# Substitutions in a minibinder against a Dabb family protein

A valine juts from a helix of the target, a Dabb family protein from *Pararobbsia silviterrae*, and meets both the first and third helices of an 81-residue minibinder. All structures and binding effects described here come from computation, and none has been measured.

Target sequence: MPIRHIVLCQFRPDVPVSAQQDLIDKIEALGKIDGIRFEHFSSGRNVSEEGRSNGFESGFSMDFADAGALTAYLVHPEHQKLGAALVALLESGIDSLCVFDMDIGVHG

Starting binder: SLSPEERERQLQAIIAILKQALAWIQASARVEEGRRIAREREEALAQLEASEDPAEQQRLIRRLRRLGMKFAILDYELQQQ

The two are predicted to dock like this:
């Protein structure tokens, strides 16, 4: 079951865009280290005009081949170190993080 | 879907990562709270290695993930002092 791991965040307004991008670039680089494998990394800002984003104006996503690959990433110390750095830049810590793991496989 | 062999291989790969994480936490713990997290992870990892129940294995992996994230936040905050 391939999974699209989607992370939306509310960065503090005082965090420069360059600091936000530097962190996101480091997260992208995790896909190359031993024990972590993902594809199709994307990141960007919210452009929705619908008024339904609840303050989550930035995000990134990547694809894992299955739940095991995602788990290996989530438990990896290098991911957790960057996760702590990310949380420190958010408006309300962990409450400014929204994680959605989308099943993108063929269901049947 | 994963064969039993593929599932076992993934479990062993995750365990290898968790052992790497335990070594990092043990080497990095600087306060008693961090050392407590390291002990809790060591115990949970031993339980995971002894378990043959997939539901129990999944619960232990989630606990280990949460303890790792808790440590990472603590360690990051101490580095900012």
């Amino acid at each position: 079951m391939p999974i699209r791991h989607i992370v939306l965040c509310q960065f503090r307004p005082d965090v420069p865009v360059s600091a936000q991008q530097d962190l996101i670039d480091k997260i992208e680089a995790l896909g190359k280290i031993d024990g972590i494998r993902f594809e199709h990394f994307s990141s960007g800002r919210n452009v929705s005009e619908e008024g339904r984003s609840n303050g989550f104006e930035s995000g990134f996503s990547m694809d894992f081949a299955d739940a095991g690959a995602l788990t290996a990433y989530l438990v990896h110390p290098e991911h957790q170190k960057l996760g702590a750095a990310l949380v420190a830049l958010l408006e309300s810590g962990i409450d400014s993080l929204c994680v959605f793991d989308m099943d993108i496989g063929v269901h049947g | 879907s994963l064969s039993p062999e593929e599932r076992e291989r993934q479990l062993q790969a995750i365990i290898a990562i968790l052992k790497q994480a335990l070594a990092w936490i043990q080497a990095s713990a600087r306060v008693e709270e961090g050392r407590r997290i390291a002990r809790e992870r060591e115990e949970a990892l031993a339980q995971l290695e002894a378990s043959e129940d997939p539901a129990e294995q999944q619960r232990l992996i989630r606990r280990l993930r949460r303890l790792g994230m808790k440590f990472a936040i603590l360690d990051y905050e101490l580095q900012q002092q």

That valine is target Val75. Binder helix 1 runs past it, from target Asp66 to Pro77 and Lys81, while helix 3 covers the stretch from target Leu74 to Ala88.

## Trial 1: p.Ile14Asp

Binder Ile14, in helix 1, rests against target Thr71 and Ala72. The p.Ile14Asp substitution likely makes the binder looser than the starting design, so Ile14 stays. Asp14 keeps Thr71 but loses Ala72, and binder Gln10 trades its hydrogen bond to target Asp66 for contact with Gly68. A short, charged side chain probably covers this small, largely nonpolar patch poorly.

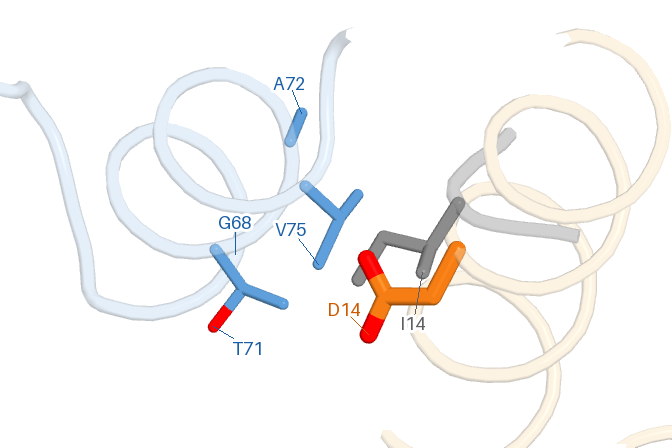
The p.Ile14Asp substitution, with the old side chain gray, the new one orange, and target Gly68, Thr71, Ala72 and Val75 blue. In every panel, a dashed line is a polar contact in that particular model; a bond that most other predictions lack is treated as absent in the text.

## Trial 2: p.Arg65Ile

Binder Arg65, in helix 3, lies against target Leu74 and Val75 and makes a backbone hydrogen bond with Gln80. The p.Arg65Ile variant is predicted to be a far better binder than the start and becomes the best design so far. Ile65 keeps the Leu74 and Val75 contacts, though the hydrogen bond is absent from this model. A branched hydrocarbon plausibly suits these greasy neighbours better than a flexible, charged arginine.

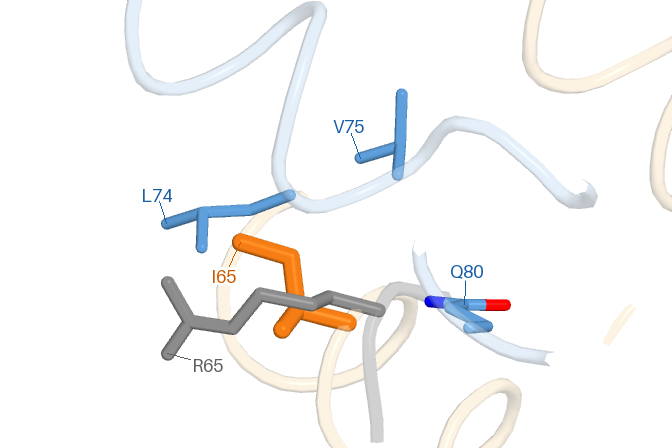
The p.Arg65Ile substitution beside target Leu74, Val75 and Gln80.

## Trial 3: p.Leu18Phe

Binder Leu18, in helix 1, contacts target Val75. With p.Leu18Phe, the binder is expected to bind much less tightly, and the substitution is dropped. Phe18 still reaches Val75, but binder Ile17 loses target His76 and binder Trp24 loses target Pro77. The larger ring may wedge helix 1 away from the surface.

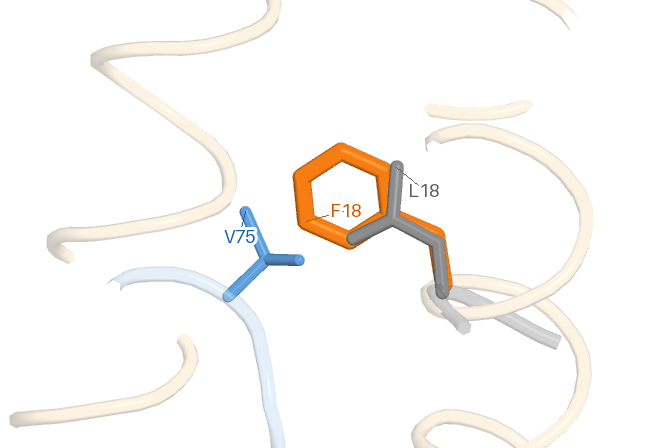
The p.Leu18Phe substitution beside target Val75.

## Trial 4: p.Ala13Glu and p.Arg35Phe

Neither binder Ala13, in helix 1, nor Arg35, in helix 2, has a lasting contact with the target. Together, p.Ala13Glu and p.Arg35Phe likely make the binder far looser than the best design so far, and the pair is discarded. The new side chains also form no stable contact, so the interface does not explain the loss, and neither substitution can be singled out.

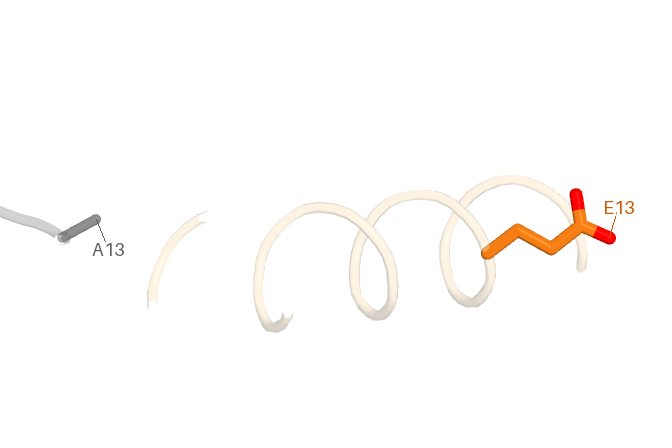
The p.Ala13Glu substitution, with the old binder overlaid on the new pose and no target residue near enough to draw.

## Trial 5: p.Leu2Met and p.Ala21His

Binder Leu2 sits in a loop and does not engage the target, while Ala21, in helix 1, lies against target Pro77. The variant with p.Leu2Met and p.Ala21His is predicted to be a much worse binder and is set aside. His21 still meets Pro77, but binder Trp24 loses that proline and Ile17 loses target His76. Crowding by histidine is a reasonable guess, although its effect is not isolated.

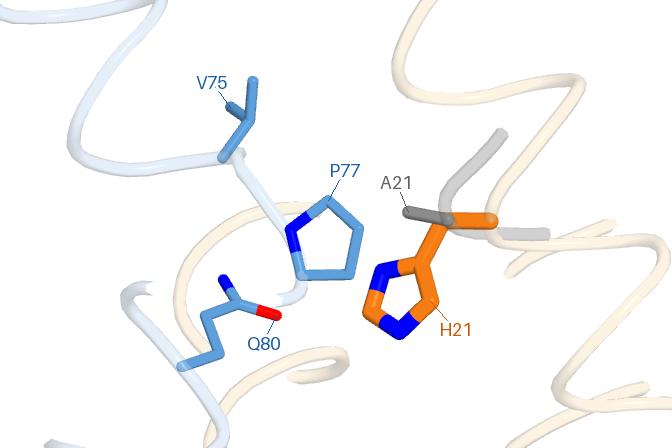
The p.Ala21His substitution with target Val75, Pro77 and Gln80.

## Trial 6: p.Ala21Val

Here binder Ala21, whose methyl group faces target Pro77, changes alone. With p.Ala21Val, the binder is expected to bind far less tightly, so alanine remains. The complex cannot be modelled reliably, leaving valine's contacts unknown. Taken with the histidine result, this suggests little spare room opposite the rigid proline ring.

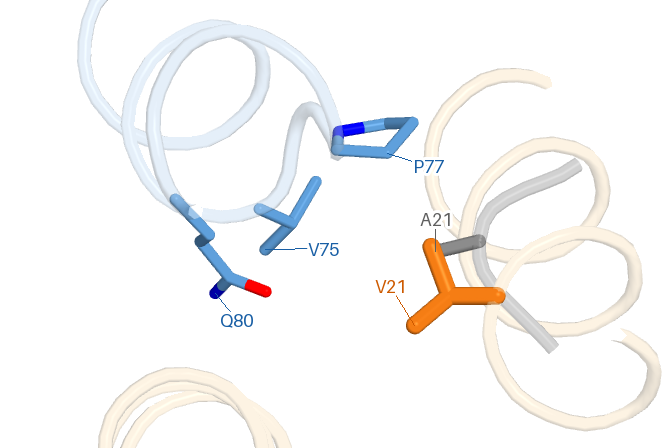
The p.Ala21Val substitution with target Val75, Pro77 and Gln80.

## Trial 7: p.Leu18Ile and p.Ile73Val

Binder Leu18 touches target Val75, and binder Ile73, in helix 3, touches target Ala84 and Val87. Combining p.Leu18Ile and p.Ile73Val likely loosens binding, and neither is kept. Ile18 retains Val75, while Val73 retains Ala84 but no longer reaches Val87. The cost could come from the shorter reach at position 73, from branching near the backbone at position 18, or from both.

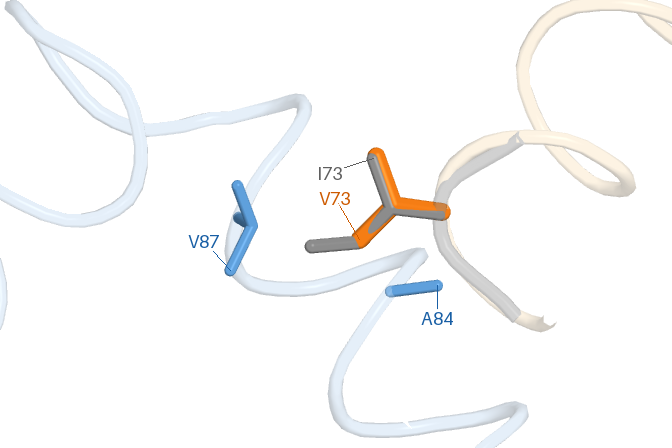
The p.Ile73Val substitution beside target Ala84 and Val87.

## Trial 8: p.Tyr76His

Binder Tyr76, in helix 3, lies across target Ala84, Ala85 and Ala88. The p.Tyr76His variant is predicted to bind about as well as the best design so far, which stays unchanged. The histidine covers Ala84 and Ala85 but misses Ala88, suggesting that this outer contact contributes little.

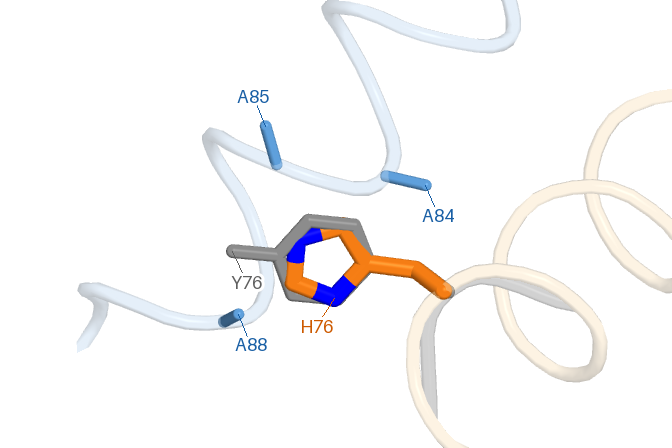
The p.Tyr76His substitution over target Ala84, Ala85 and Ala88.

## Trial 9: p.Arg62Lys and p.Tyr76His

Binder Arg62, in helix 3, has no persistent target partner, while Tyr76 spans the target's alanine patch. With p.Arg62Lys and p.Tyr76His, the binder is expected to bind about as tightly, and the pair is not adopted. Lys62 likewise finds no partner, and the histidine again reaches only target Ala84 and Ala85. Exchanging one positive side chain for another outside the interface probably disturbs little.

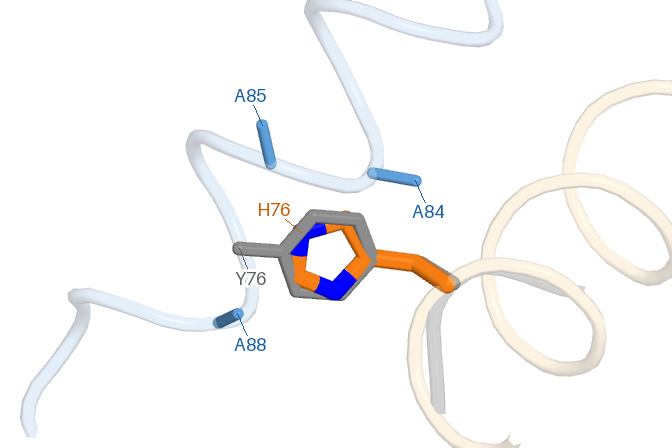
The p.Tyr76His substitution with target Ala84, Ala85 and Ala88.

## Trial 10: p.Ala13Glu and p.Leu18Ala

In helix 1, binder Ala13 has no regular target contact, and Leu18 leans on target Val75. Together, p.Ala13Glu and p.Leu18Ala likely make the binder tighter, and both join Ile65 in the best design so far.

Glu13 now forms a salt bridge with target Arg37, a loop residue, while Ala18 only grazes Val75. The same glutamate makes no such bridge in trial 4, so its surroundings seem to matter. A smaller residue at position 18 may let the helix settle where the charges can pair, but neither substitution is tested alone.

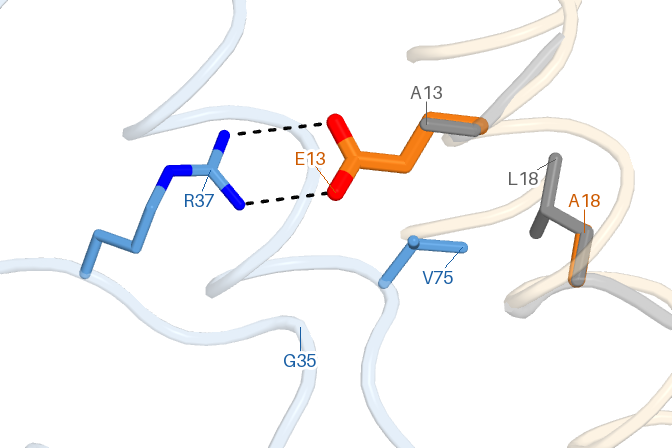
The p.Ala13Glu and p.Leu18Ala substitutions with target Gly35, Arg37 and Val75.

## Trial 11: p.Tyr76His

In the updated binder, Tyr76 still covers target Ala84, Ala85 and Ala88. The p.Tyr76His variant is computed to be about as good a binder as the best design so far, and tyrosine stays. Histidine once more gives up only Ala88, so the changes in helix 1 appear not to alter this position's tolerance.

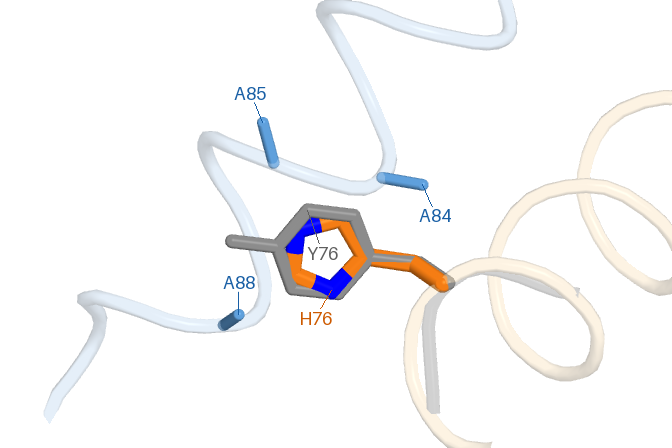
The p.Tyr76His substitution facing target Ala84, Ala85 and Ala88.

## Trial 12: p.Glu43Ala

Binder Glu43, in helix 2, makes no sustained contact with the target. With p.Glu43Ala, the binder is expected to bind about as tightly, and the substitution is not carried forward. Ala43 is also outside the interface, so the charge here probably matters little to binding.

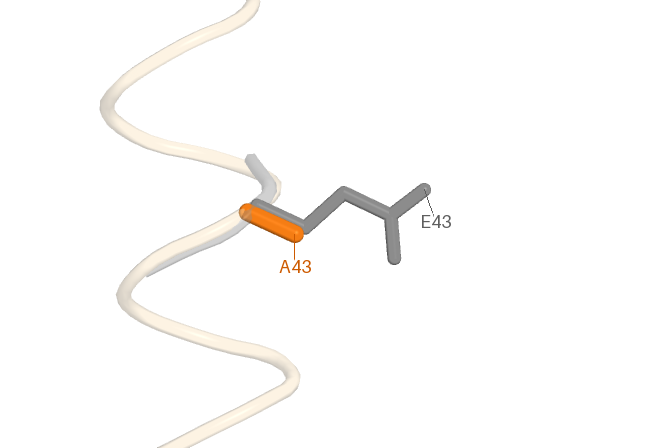
The p.Glu43Ala substitution, with no target residue near enough to draw.

## Trial 13: p.Ile17Val

Binder Ile17, in helix 1, nestles among target Ala72, Val75 and His76. The p.Ile17Val substitution likely makes the binder looser, so isoleucine is retained. Val17 holds on to Val75 and His76 but loses Ala72. Valine is similarly branched but one carbon smaller, which suggests that isoleucine's extra reach helps fill this space.

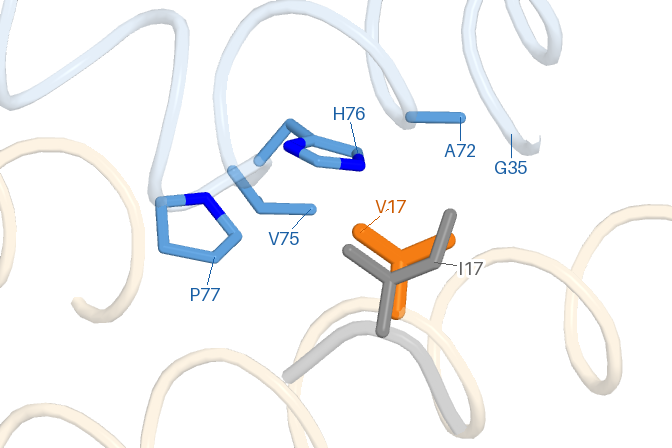
The p.Ile17Val substitution among target Gly35, Ala72, Val75, His76 and Pro77.

## Trial 14: p.Leu64Pro and p.Ile73Val

In helix 3, binder Leu64 brushes target Val75 and Gln80, and binder Ile73 rests on target Ala84. The variant with p.Leu64Pro and p.Ile73Val is predicted to be a far worse binder and is dropped. Its placement on the target is too uncertain to assign contacts. Proline lacks the backbone amide hydrogen that a helix needs and may disrupt helix 3, though Val73, also present in the weaker variant of trial 7, could contribute.

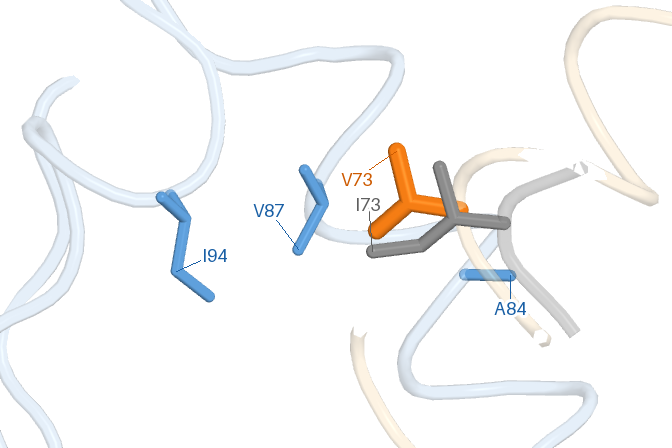
The p.Ile73Val substitution with target Ala84, Val87 and Ile94.

## Trial 15: p.Arg41Tyr

Binder Arg41, in helix 2, makes only glancing contact with target Val75 and Gln80. With p.Arg41Tyr, the binder is expected to bind more tightly, and this becomes the best design so far. Tyr41 merely skims Val75, so direct contacts do not account for the gain. The ring might brace the binder's helices, or losing a charge near the valine might help.

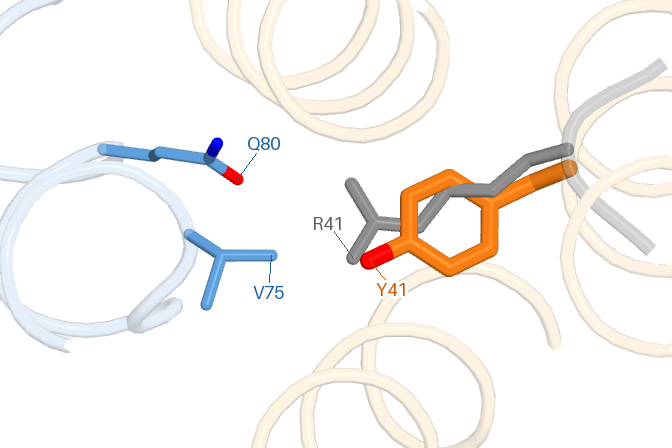
The p.Arg41Tyr substitution near target Val75 and Gln80.

## Trial 16: p.Gly68Gln and p.Tyr76His

Binder Gly68, in helix 3, just reaches target Gln80, and binder Tyr76 covers the alanine patch. Together, p.Gly68Gln and p.Tyr76His likely make the binder far looser, and both are discarded.

Gln68 presses against target Val75 and Gln80 and hydrogen-bonds to the Val75 backbone, while the histidine keeps target Ala84 and Ala85. However, binder Ile65 loses a backbone hydrogen bond to Gln80 that is present in the best design so far, and binder Met69 loses target Gly83. Since p.Tyr76His alone is neutral in earlier designs, glutamine is the likelier cause, perhaps making its own contacts by displacing its neighbours.

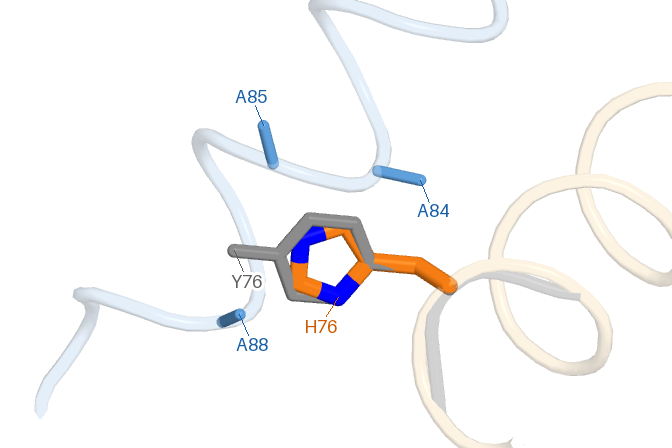
The p.Tyr76His substitution beside target Ala84, Ala85 and Ala88.

## Trial 17: p.Tyr76Leu

The ring of binder Tyr76 spans target Ala84, Ala85 and Ala88. The p.Tyr76Leu variant is predicted to roughly match the best design so far and does not replace it. Leu76 contacts only Ala84, so an aromatic ring seems unnecessary here.

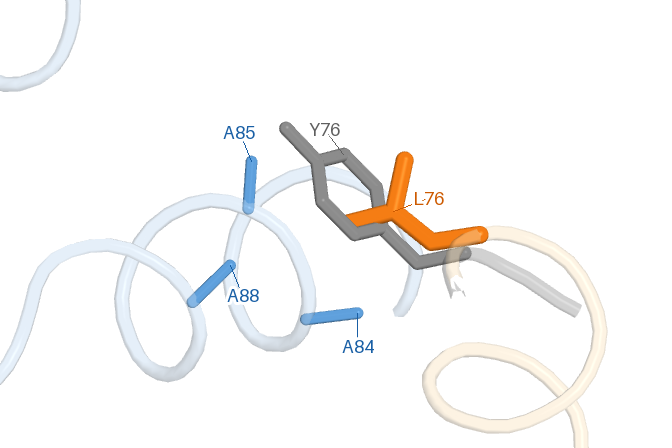
The p.Tyr76Leu substitution over target Ala84, Ala85 and Ala88.

## Trial 18: p.Tyr76Asn

Binder Tyr76, on the same target alanines, now gives way to a small polar amide. With p.Tyr76Asn, the binder is expected to bind about as tightly, and tyrosine is kept. Asn76 has only faint contact with the patch, which suggests that this shallow surface supplies little of the predicted affinity.

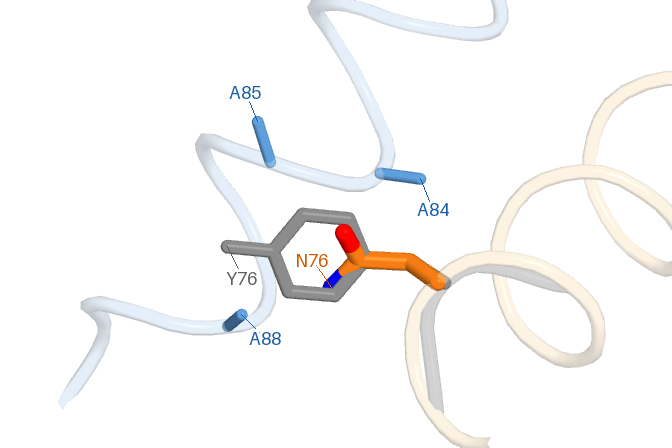
The p.Tyr76Asn substitution over target Ala84, Ala85 and Ala88.

## The final design and what the target favors

The best design overall carries p.Ala13Glu, p.Leu18Ala, p.Arg41Tyr and p.Arg65Ile. It is predicted to bind far better than the start, and its interface is modelled with confidence.

Final binder: SLSPEERERQLQEIIAIAKQALAWIQASARVEEGRRIAREYEEALAQLEASEDPAEQQRLIRRLIRLGMKFAILDYELQQQ

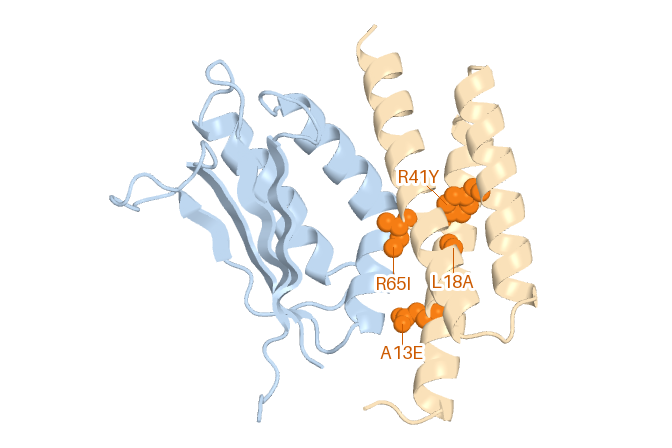
The whole final complex, with the target pale blue, the binder pale orange, and side chains that differ from the start as orange spheres.

The predictions favor a close, nonpolar fit around target Val75. Isoleucine suits binder position 65, against target Leu74 and Val75, as well as positions 14 and 17, along the target surface from Thr71 to His76. Binder Glu13, which pairs with target Arg37, is favored in combination with Ala18, and tyrosine is preferred to arginine at position 41 for reasons that remain unclear.

Binder Gln10, Trp24, Met69 and Ala72 also line the modelled interface, but no trial tests them. Binder Ile73, on target Ala84, is safest left in place, although valine is tried there only alongside other substitutions. Position 76 accepts aromatic, aliphatic and polar side chains alike.

The predictions argue against aspartate at binder position 14, a shorter side chain at 17, phenylalanine at 18 and added bulk at 21, and probably against proline at 64 and glutamine at 68. Where the binder's helices pass closest to target Pro77 and Gln80, they favor small residues that leave the neighbouring contacts undisturbed.